A binder for this site on a copper-binding protein from Burkholderiales faced a mixed chemical problem. The surface, made mostly of strands, set arginines, lysines and an aspartate alongside methionines, a valine and aromatic rings, so charged and nonpolar groups had to be accommodated together. The binder was a nanobody. Every structure here was predicted, and every verdict on binding was computed from those structures rather than measured.

Target sequence: MPTAAAAAAATEPARNSLPWAEAEVRRVDAAAGKISLKHGDIKNLDMPPMTMVFQLRDKALLGNLKAGDRVRFTADKVNGSYTVVDIQPLP

Starting nanobody: EVQLVESGGGLVQTGGSLRLSCTASGSLSRFFLMGWYRQVPGTQYELVAGIFDDGSTDYEDSVKGRFTISRDNAKNTLYLQMNSLKPEDTGMYYCAGELPGKTGMSWGQGTQVTVSS

Co-folded model of the target and the binder:
């Protein structure tokens, strides 16, 4: 088992193991690395559909996302903050 | 732990106005997003109007131009001015806020808004 992957798993779940949720992007704050999502259920967080602000694990995840876009995403709590781990446009 | 207390709900005729208030036990400026949610049938909550920590706002499309969110940081109070009310606006309205580093939202107990035809 790679030591780097094991160390990442010790502080947060691996990206590819988190359940996908769907959302509409409501606001993007690229400078602050934040995104507001009107999201469906987020199973691993026991979070029902609502609109919340998430930190981005990596600002590069934003790509060309803008308000109004439909997305799927994964999220987890990282150091007490709700954090988008992966996010992709939906068609 | 921040407590949120709503007031201002009630019964009003179509076309009427109401102003909801939400008083917080702590500073409103601590919230990433603070706003008014209404409960859609079942378990779904819909953000009706929100105000972010930088003061920018977000509104559900069906209320744009009719509802205005504002805050008074000196009074730790969030407001929702609801004009041109429609029967479709009937519901339980909750004040809620998202704090940095906290799990989930802080929710008030709700205030009922009923719009009669």
């Amino acid at each position: 088992m790679p030591t780097a992957a094991a160390a990442a798993a010790a502080t947060e779940p691996a990206r590819n193991s988190l359940p996908w949720a769907e959302a509409e992007v409501r606001r993007v704050d690229a400078a602050a690395g934040k995104i507001s999502l009107k999201h469906g259920d987020i199973k691993n967080l026991d979070m029902p559909p609502m609109t919340m602000v998430f930190q981005l694990r990596d600002k590069a995840l934003l790509g060309n996302l803008k308000a109004g876009d439909r997305v799927r995403f994964t999220a987890d709590k990282v150091n007490g903050s709700y954090t988008v781990v992966d996010i992709q446009p939906l068609p | 732990e921040v407590q949120l207390v709503e007031s201002g709900g009630g019964l009003v005729q179509t076309g009427g106005s109401l102003r909801l208030s939400c008083t917080a036990s702590g500073s409103l400026s601590r919230f990433f997003l603070m706003g008014w949610y209404r409960q859609v049938p079942g378990t779904q909550y819909e953000l009706v109007a929100g105000i972010f920590d930088d003061g920018s706002t977000d509104y559900e499309d069906s209320v744009k131009g009719r509802f205005t969110i504002s805050r008074d940081n000196a009074k730790n109070t969030l407001y929702l001015q609801m004009n041109s009310l429609k029967p479709e606006d009937t519901g339980m309205y909750y004040c809620a806020g998202e704090l940095p580093g906290k799990t989930g939202m802080s929710w008030g107990q709700g205030t009922q808004v009923t719009v009669s035809s």

Residues are numbered sequentially along each chain, not by an antibody scheme. Each candidate made one edit to the reference, the best design up to that point, and was compared with it.

The first candidate carried E98Y in CDR3, and predicted binding fell sharply. The binder's Glu98 had rested against target Val53 and hydrogen-bonded to its backbone. With tyrosine, the complex could not be modelled reliably, perhaps because the ring needed more room than the position offered.

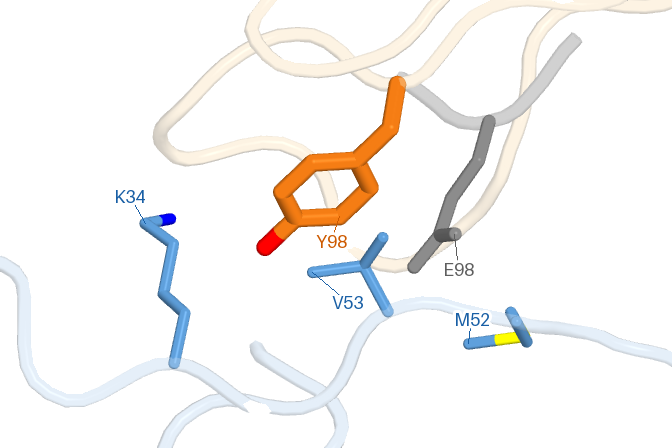
E98Y is shown near target Lys34, Met52 and Val53, with the old side chain gray, the new one orange and target residues blue. Each close-up shows one of several predicted models, with close polar atoms joined by dashes; some don't hold up in repeat predictions, and the text doesn't count them.

What D58V produced, in CDR2, was much weaker predicted binding. The binder's Asp58 had lain against target Arg26 and formed a salt bridge with it. Valine has no charge to offer an arginine, and no dependable pose emerged.

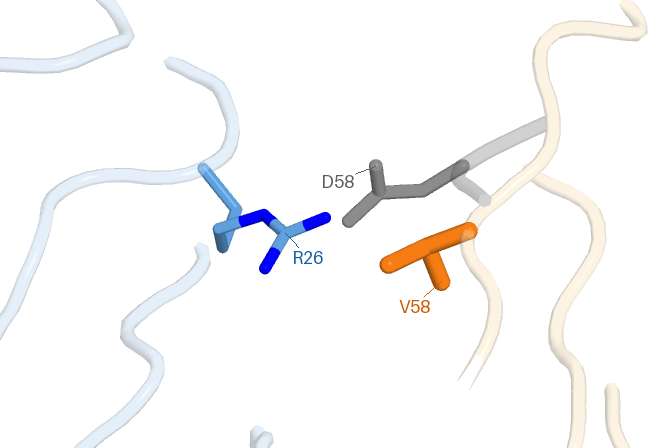
D58V is shown with target Arg26.

Under D58E, modelled binding was worse. Glutamate kept the negative charge but placed it one carbon farther out, and the pose was again uncertain. Together, the two edits suggested that pairing with target Arg26 depended on reach as well as charge.

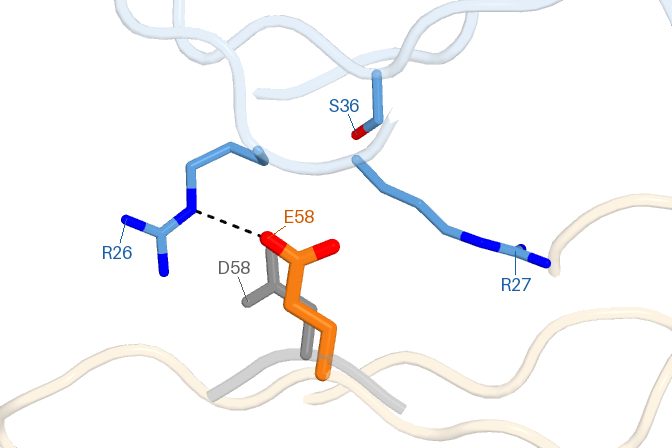
D58E is shown with target Arg26, Arg27 and Ser36.

After K102S in CDR3, computed binding was better than that of the reference. The binder's Lys102 had only grazed target Gly80, whereas serine settled against it. A short, neutral side chain probably let the loop approach this positively charged surface more easily. This candidate became the reference.

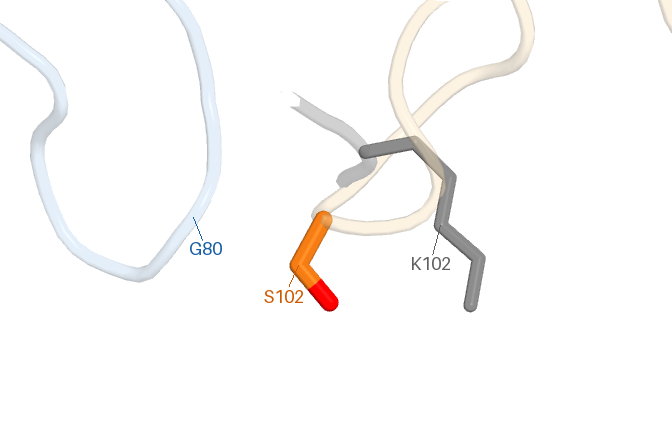
K102S is shown with target Gly80.

With D53V in CDR2, affinity was expected to drop steeply. The binder's Asp53 had formed salt bridges with target Arg27 and Lys34, despite lying near the like charge of Asp29. Valine held no lasting contact, and the binder's Leu33, Phe52 and Asp58 lost their packing against target Thr51, Val53 and Arg26, respectively.

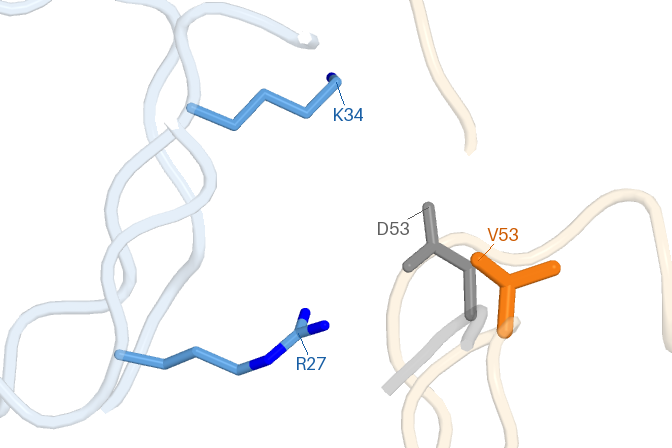
D53V is shown with target Arg27 and Lys34.

When D54S was tried next door, predicted binding went far down. The binder's Asp54 had made a salt bridge with target Arg27. Serine is polar but cannot balance that charge, which may explain why the binder could no longer be placed with confidence.

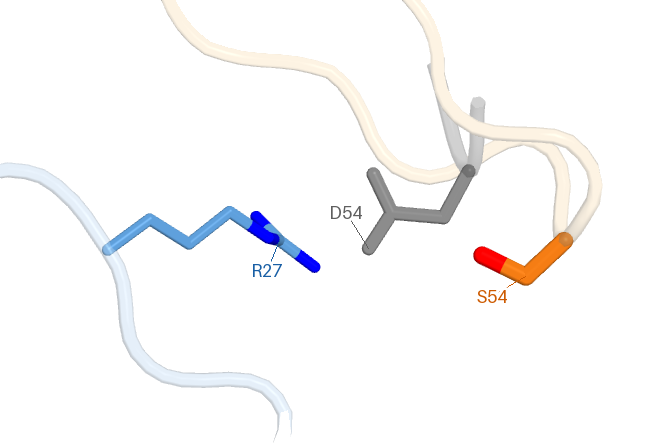
D54S is shown with target Arg27.

F32Y, in CDR1, produced tighter modelled binding. Like the phenylalanine, the binder's Tyr32 lay against target Lys34 and Val53, but it also packed against Asp29 and hydrogen-bonded to Arg27 and Asp29. A hydroxyl can both donate and accept, which suits such a mixed pair.

In CDR3, the backbones of Pro100, Gly101 and Ser102 gained hydrogen bonds to target Lys34, Ser81 and the Tyr82 backbone, respectively. These gains apparently outweighed losing the Asp53 bridge to target Lys34, Leu33's contact with target Thr51 and Phe52's with target Val53. The edit was carried forward.

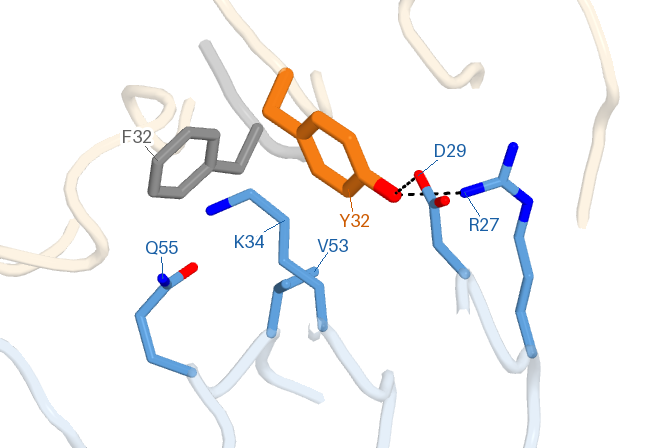
F32Y is shown with target Arg27, Asp29, Lys34, Val53 and Gln55.

Under G104I in CDR3, predicted binding was worse. The binder's Gly104 had brushed target Tyr82, and isoleucine merely brushed Gly80 instead. The new backbone bonds from Pro100 and Ser102 disappeared, as did Met105's packing against target Met52. A branched residue may have denied the loop a shape that glycine allowed.

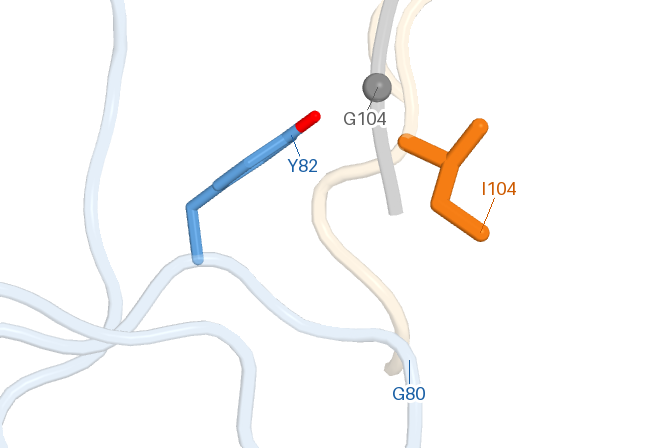
G104I is shown with target Gly80 and Tyr82.

After E98S, computed binding surpassed that of the reference. Serine gave up glutamate's hydrogen bond to the target Val53 backbone and scarcely reached that residue. The binder's Pro100 also lost its bond to target Lys34, while Thr103 gained packing against target Gly80. These contacts did not readily explain the gain, though a smaller residue may have eased the loop's fit. This candidate became the reference.

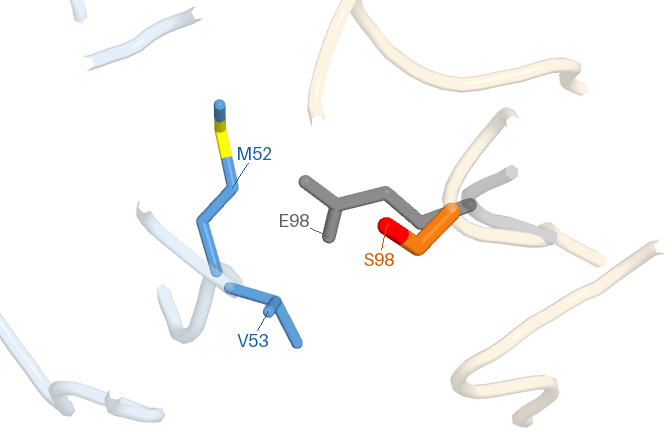
E98S is shown with target Met52 and Val53.

With S102R, affinity was expected to decrease greatly. By then, the binder's Ser102 hydrogen-bonded to target Lys34, packed against Phe54 and paired backbone to backbone with Tyr82. Arginine only skimmed target Gly80 and Ser81, and a new bond from the binder's Thr103 to the Gly80 backbone did not compensate. Like the original lysine, it was probably too long and too positive for a place near target Lys34.

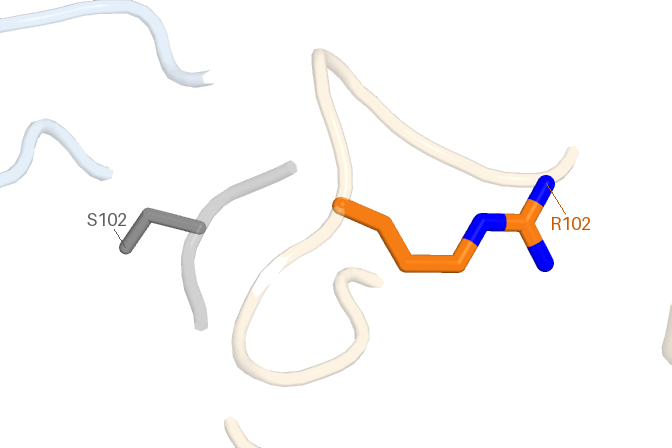
S102R is shown with the old binder laid onto the new pose and no target residue close enough to draw.

What happened with P100K in CDR3 was that predicted binding went down. The binder's Pro100 had no persistent target contact in this reference, and lysine made only a glancing one with target Lys34. Yet Gly101 and Ser102 lost their backbone bonds, and Thr103 left target Gly80. Proline's rigidity may have been holding those neighbours in position.

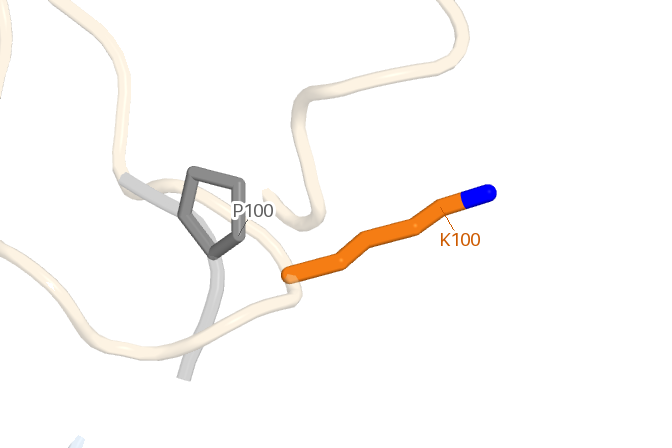
P100K is shown with no target residue close enough to draw.

F52T, in CDR2, produced far weaker computed binding. The binder's Phe52 had rested against target Arg27 and Ser36. An aromatic face offers an arginine a broad surface that threonine cannot, and this candidate yielded no trustworthy pose.

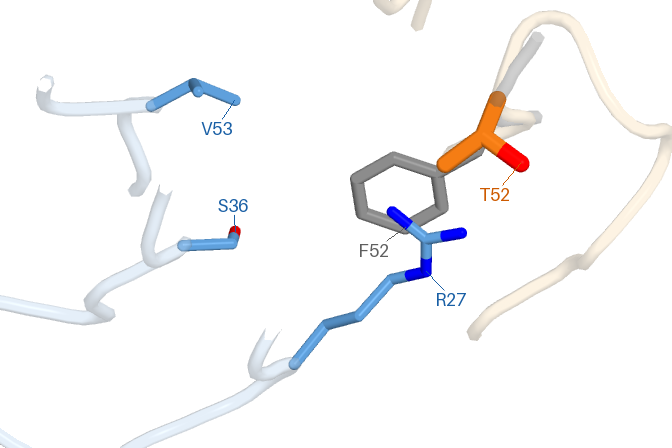
F52T is shown with target Arg27, Ser36 and Val53, the variant laid onto the earlier design's pose.

Under D53S, modelled binding was essentially unaffected, and the reference stayed. The binder's Asp53 now made only slight contact with target Arg27, and serine made none that lasted. The charge seemed dispensable here. Valine's earlier penalty could have reflected either its nonpolar branching or the salt bridges that aspartate still made then.

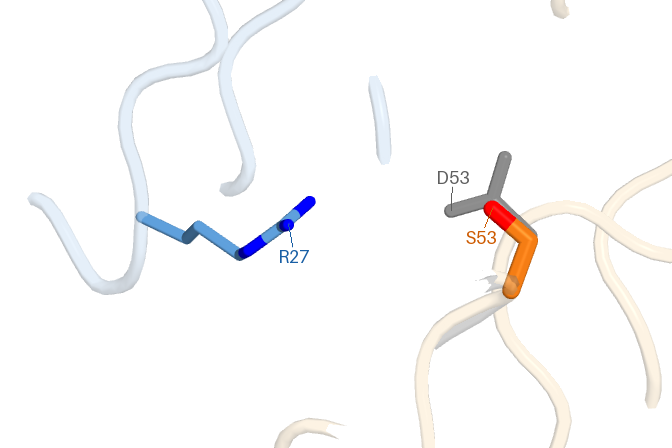
D53S is shown with target Arg27.

After L33K in CDR1, predicted binding was far below that of the reference. The binder's Leu33 had made a hydrophobic contact with target Val53. Lysine left the pose unresolved, plausibly because burying a charge against a nonpolar side chain is costly.

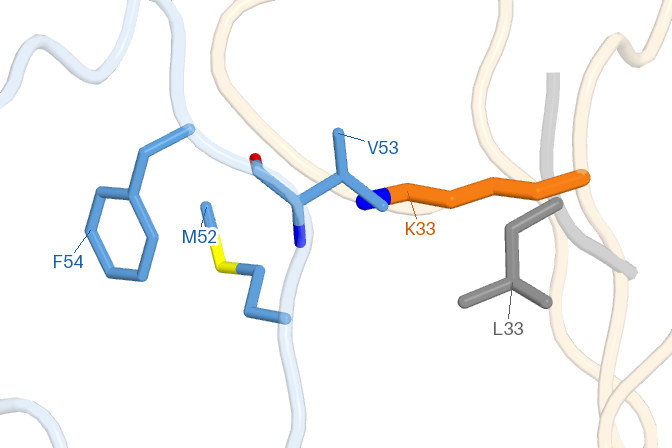
L33K is shown with target Met52, Val53 and Phe54, the variant laid onto the earlier design's pose.

With Y32S, affinity was expected to fall a long way. The binder's Tyr32 had engaged target Arg27, Asp29, Lys34 and Val53, but serine just grazed Lys34. Ser102 also lost its bonds to target Lys34 and Tyr82. The hydroxyl seemed useful only with a ring to pack and carry it outward.

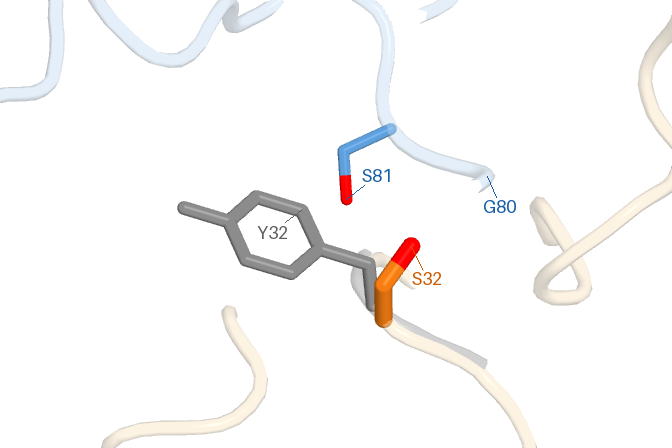
Y32S is shown with target Gly80 and Ser81, the old binder laid onto the new pose.

With S98Y, predicted binding went down sharply. Where serine had hardly met target Val53, tyrosine packed against both Val53 and Lys34. However, the binder's Tyr32 lost its packing against target Asp29, Phe52 left target Ser36, and Ser102 lost its bond to target Lys34. The ring appeared to win contacts by displacing its neighbours, consistent with the earlier E98Y result.

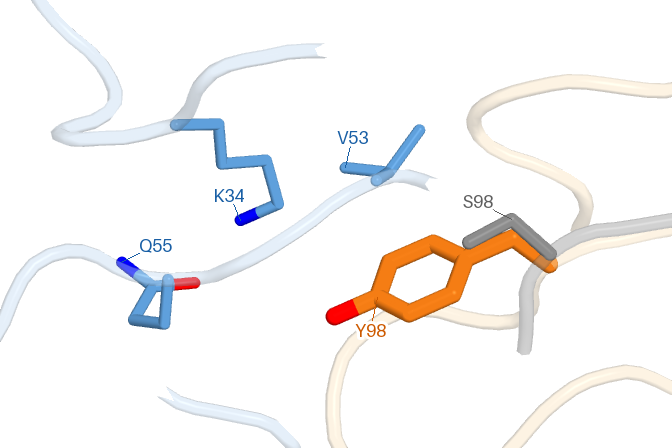
S98Y is shown with target Lys34, Val53 and Gln55.

The best design overall carried F32Y/E98S/K102S. It was predicted to bind far better than the starting nanobody, with a confidently modelled interface.

Final nanobody: EVQLVESGGGLVQTGGSLRLSCTASGSLSRFYLMGWYRQVPGTQYELVAGIFDDGSTDYEDSVKGRFTISRDNAKNTLYLQMNSLKPEDTGMYYCAGSLPGSTGMSWGQGTQVTVSS

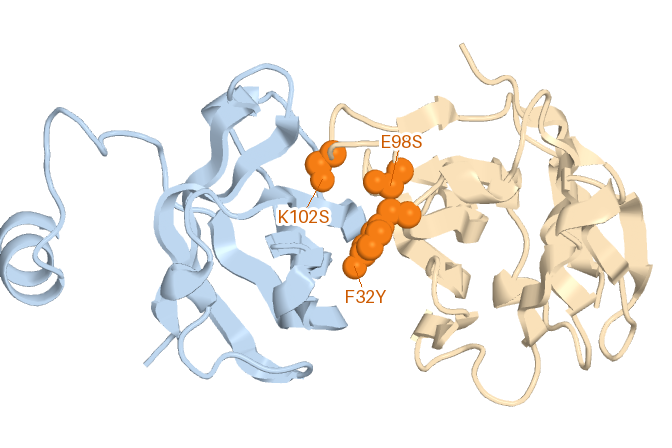
The final complex is shown with the target pale blue, the binder pale orange and the side chains that differ from the start as orange spheres.

For this target, the predictions favored aspartates at binder positions 54 and 58 to meet target Arg27 and Arg26, with an aromatic ring at 52 against Arg27. They favored tyrosine at 32, spanning the target's Arg27, Asp29, Lys34 and Val53, and nonpolar leucine at 33 against Val53. In CDR3, they preferred serines at 98 and 102, with Pro100 and Gly104 retained, in a loop whose backbone bonded to target Ser81 and Tyr82.

Other contacts were present but untested. The binder's Glu60 paired with target Lys38, Tyr37 and Leu47 met Thr51, Gln44 and Tyr45 met Pro49, and Met105 and Trp107 covered Met52 and Met50, respectively.

The predictions argued against positive side chains at binder positions 33, 100 and 102, bulk at 98 and 104, and small replacements for the rings at 32 and 52. They also disfavored removing the charge at 54 or 58, lengthening the acid at 58, and valine at 53, although serine was tolerated there in the final design's context.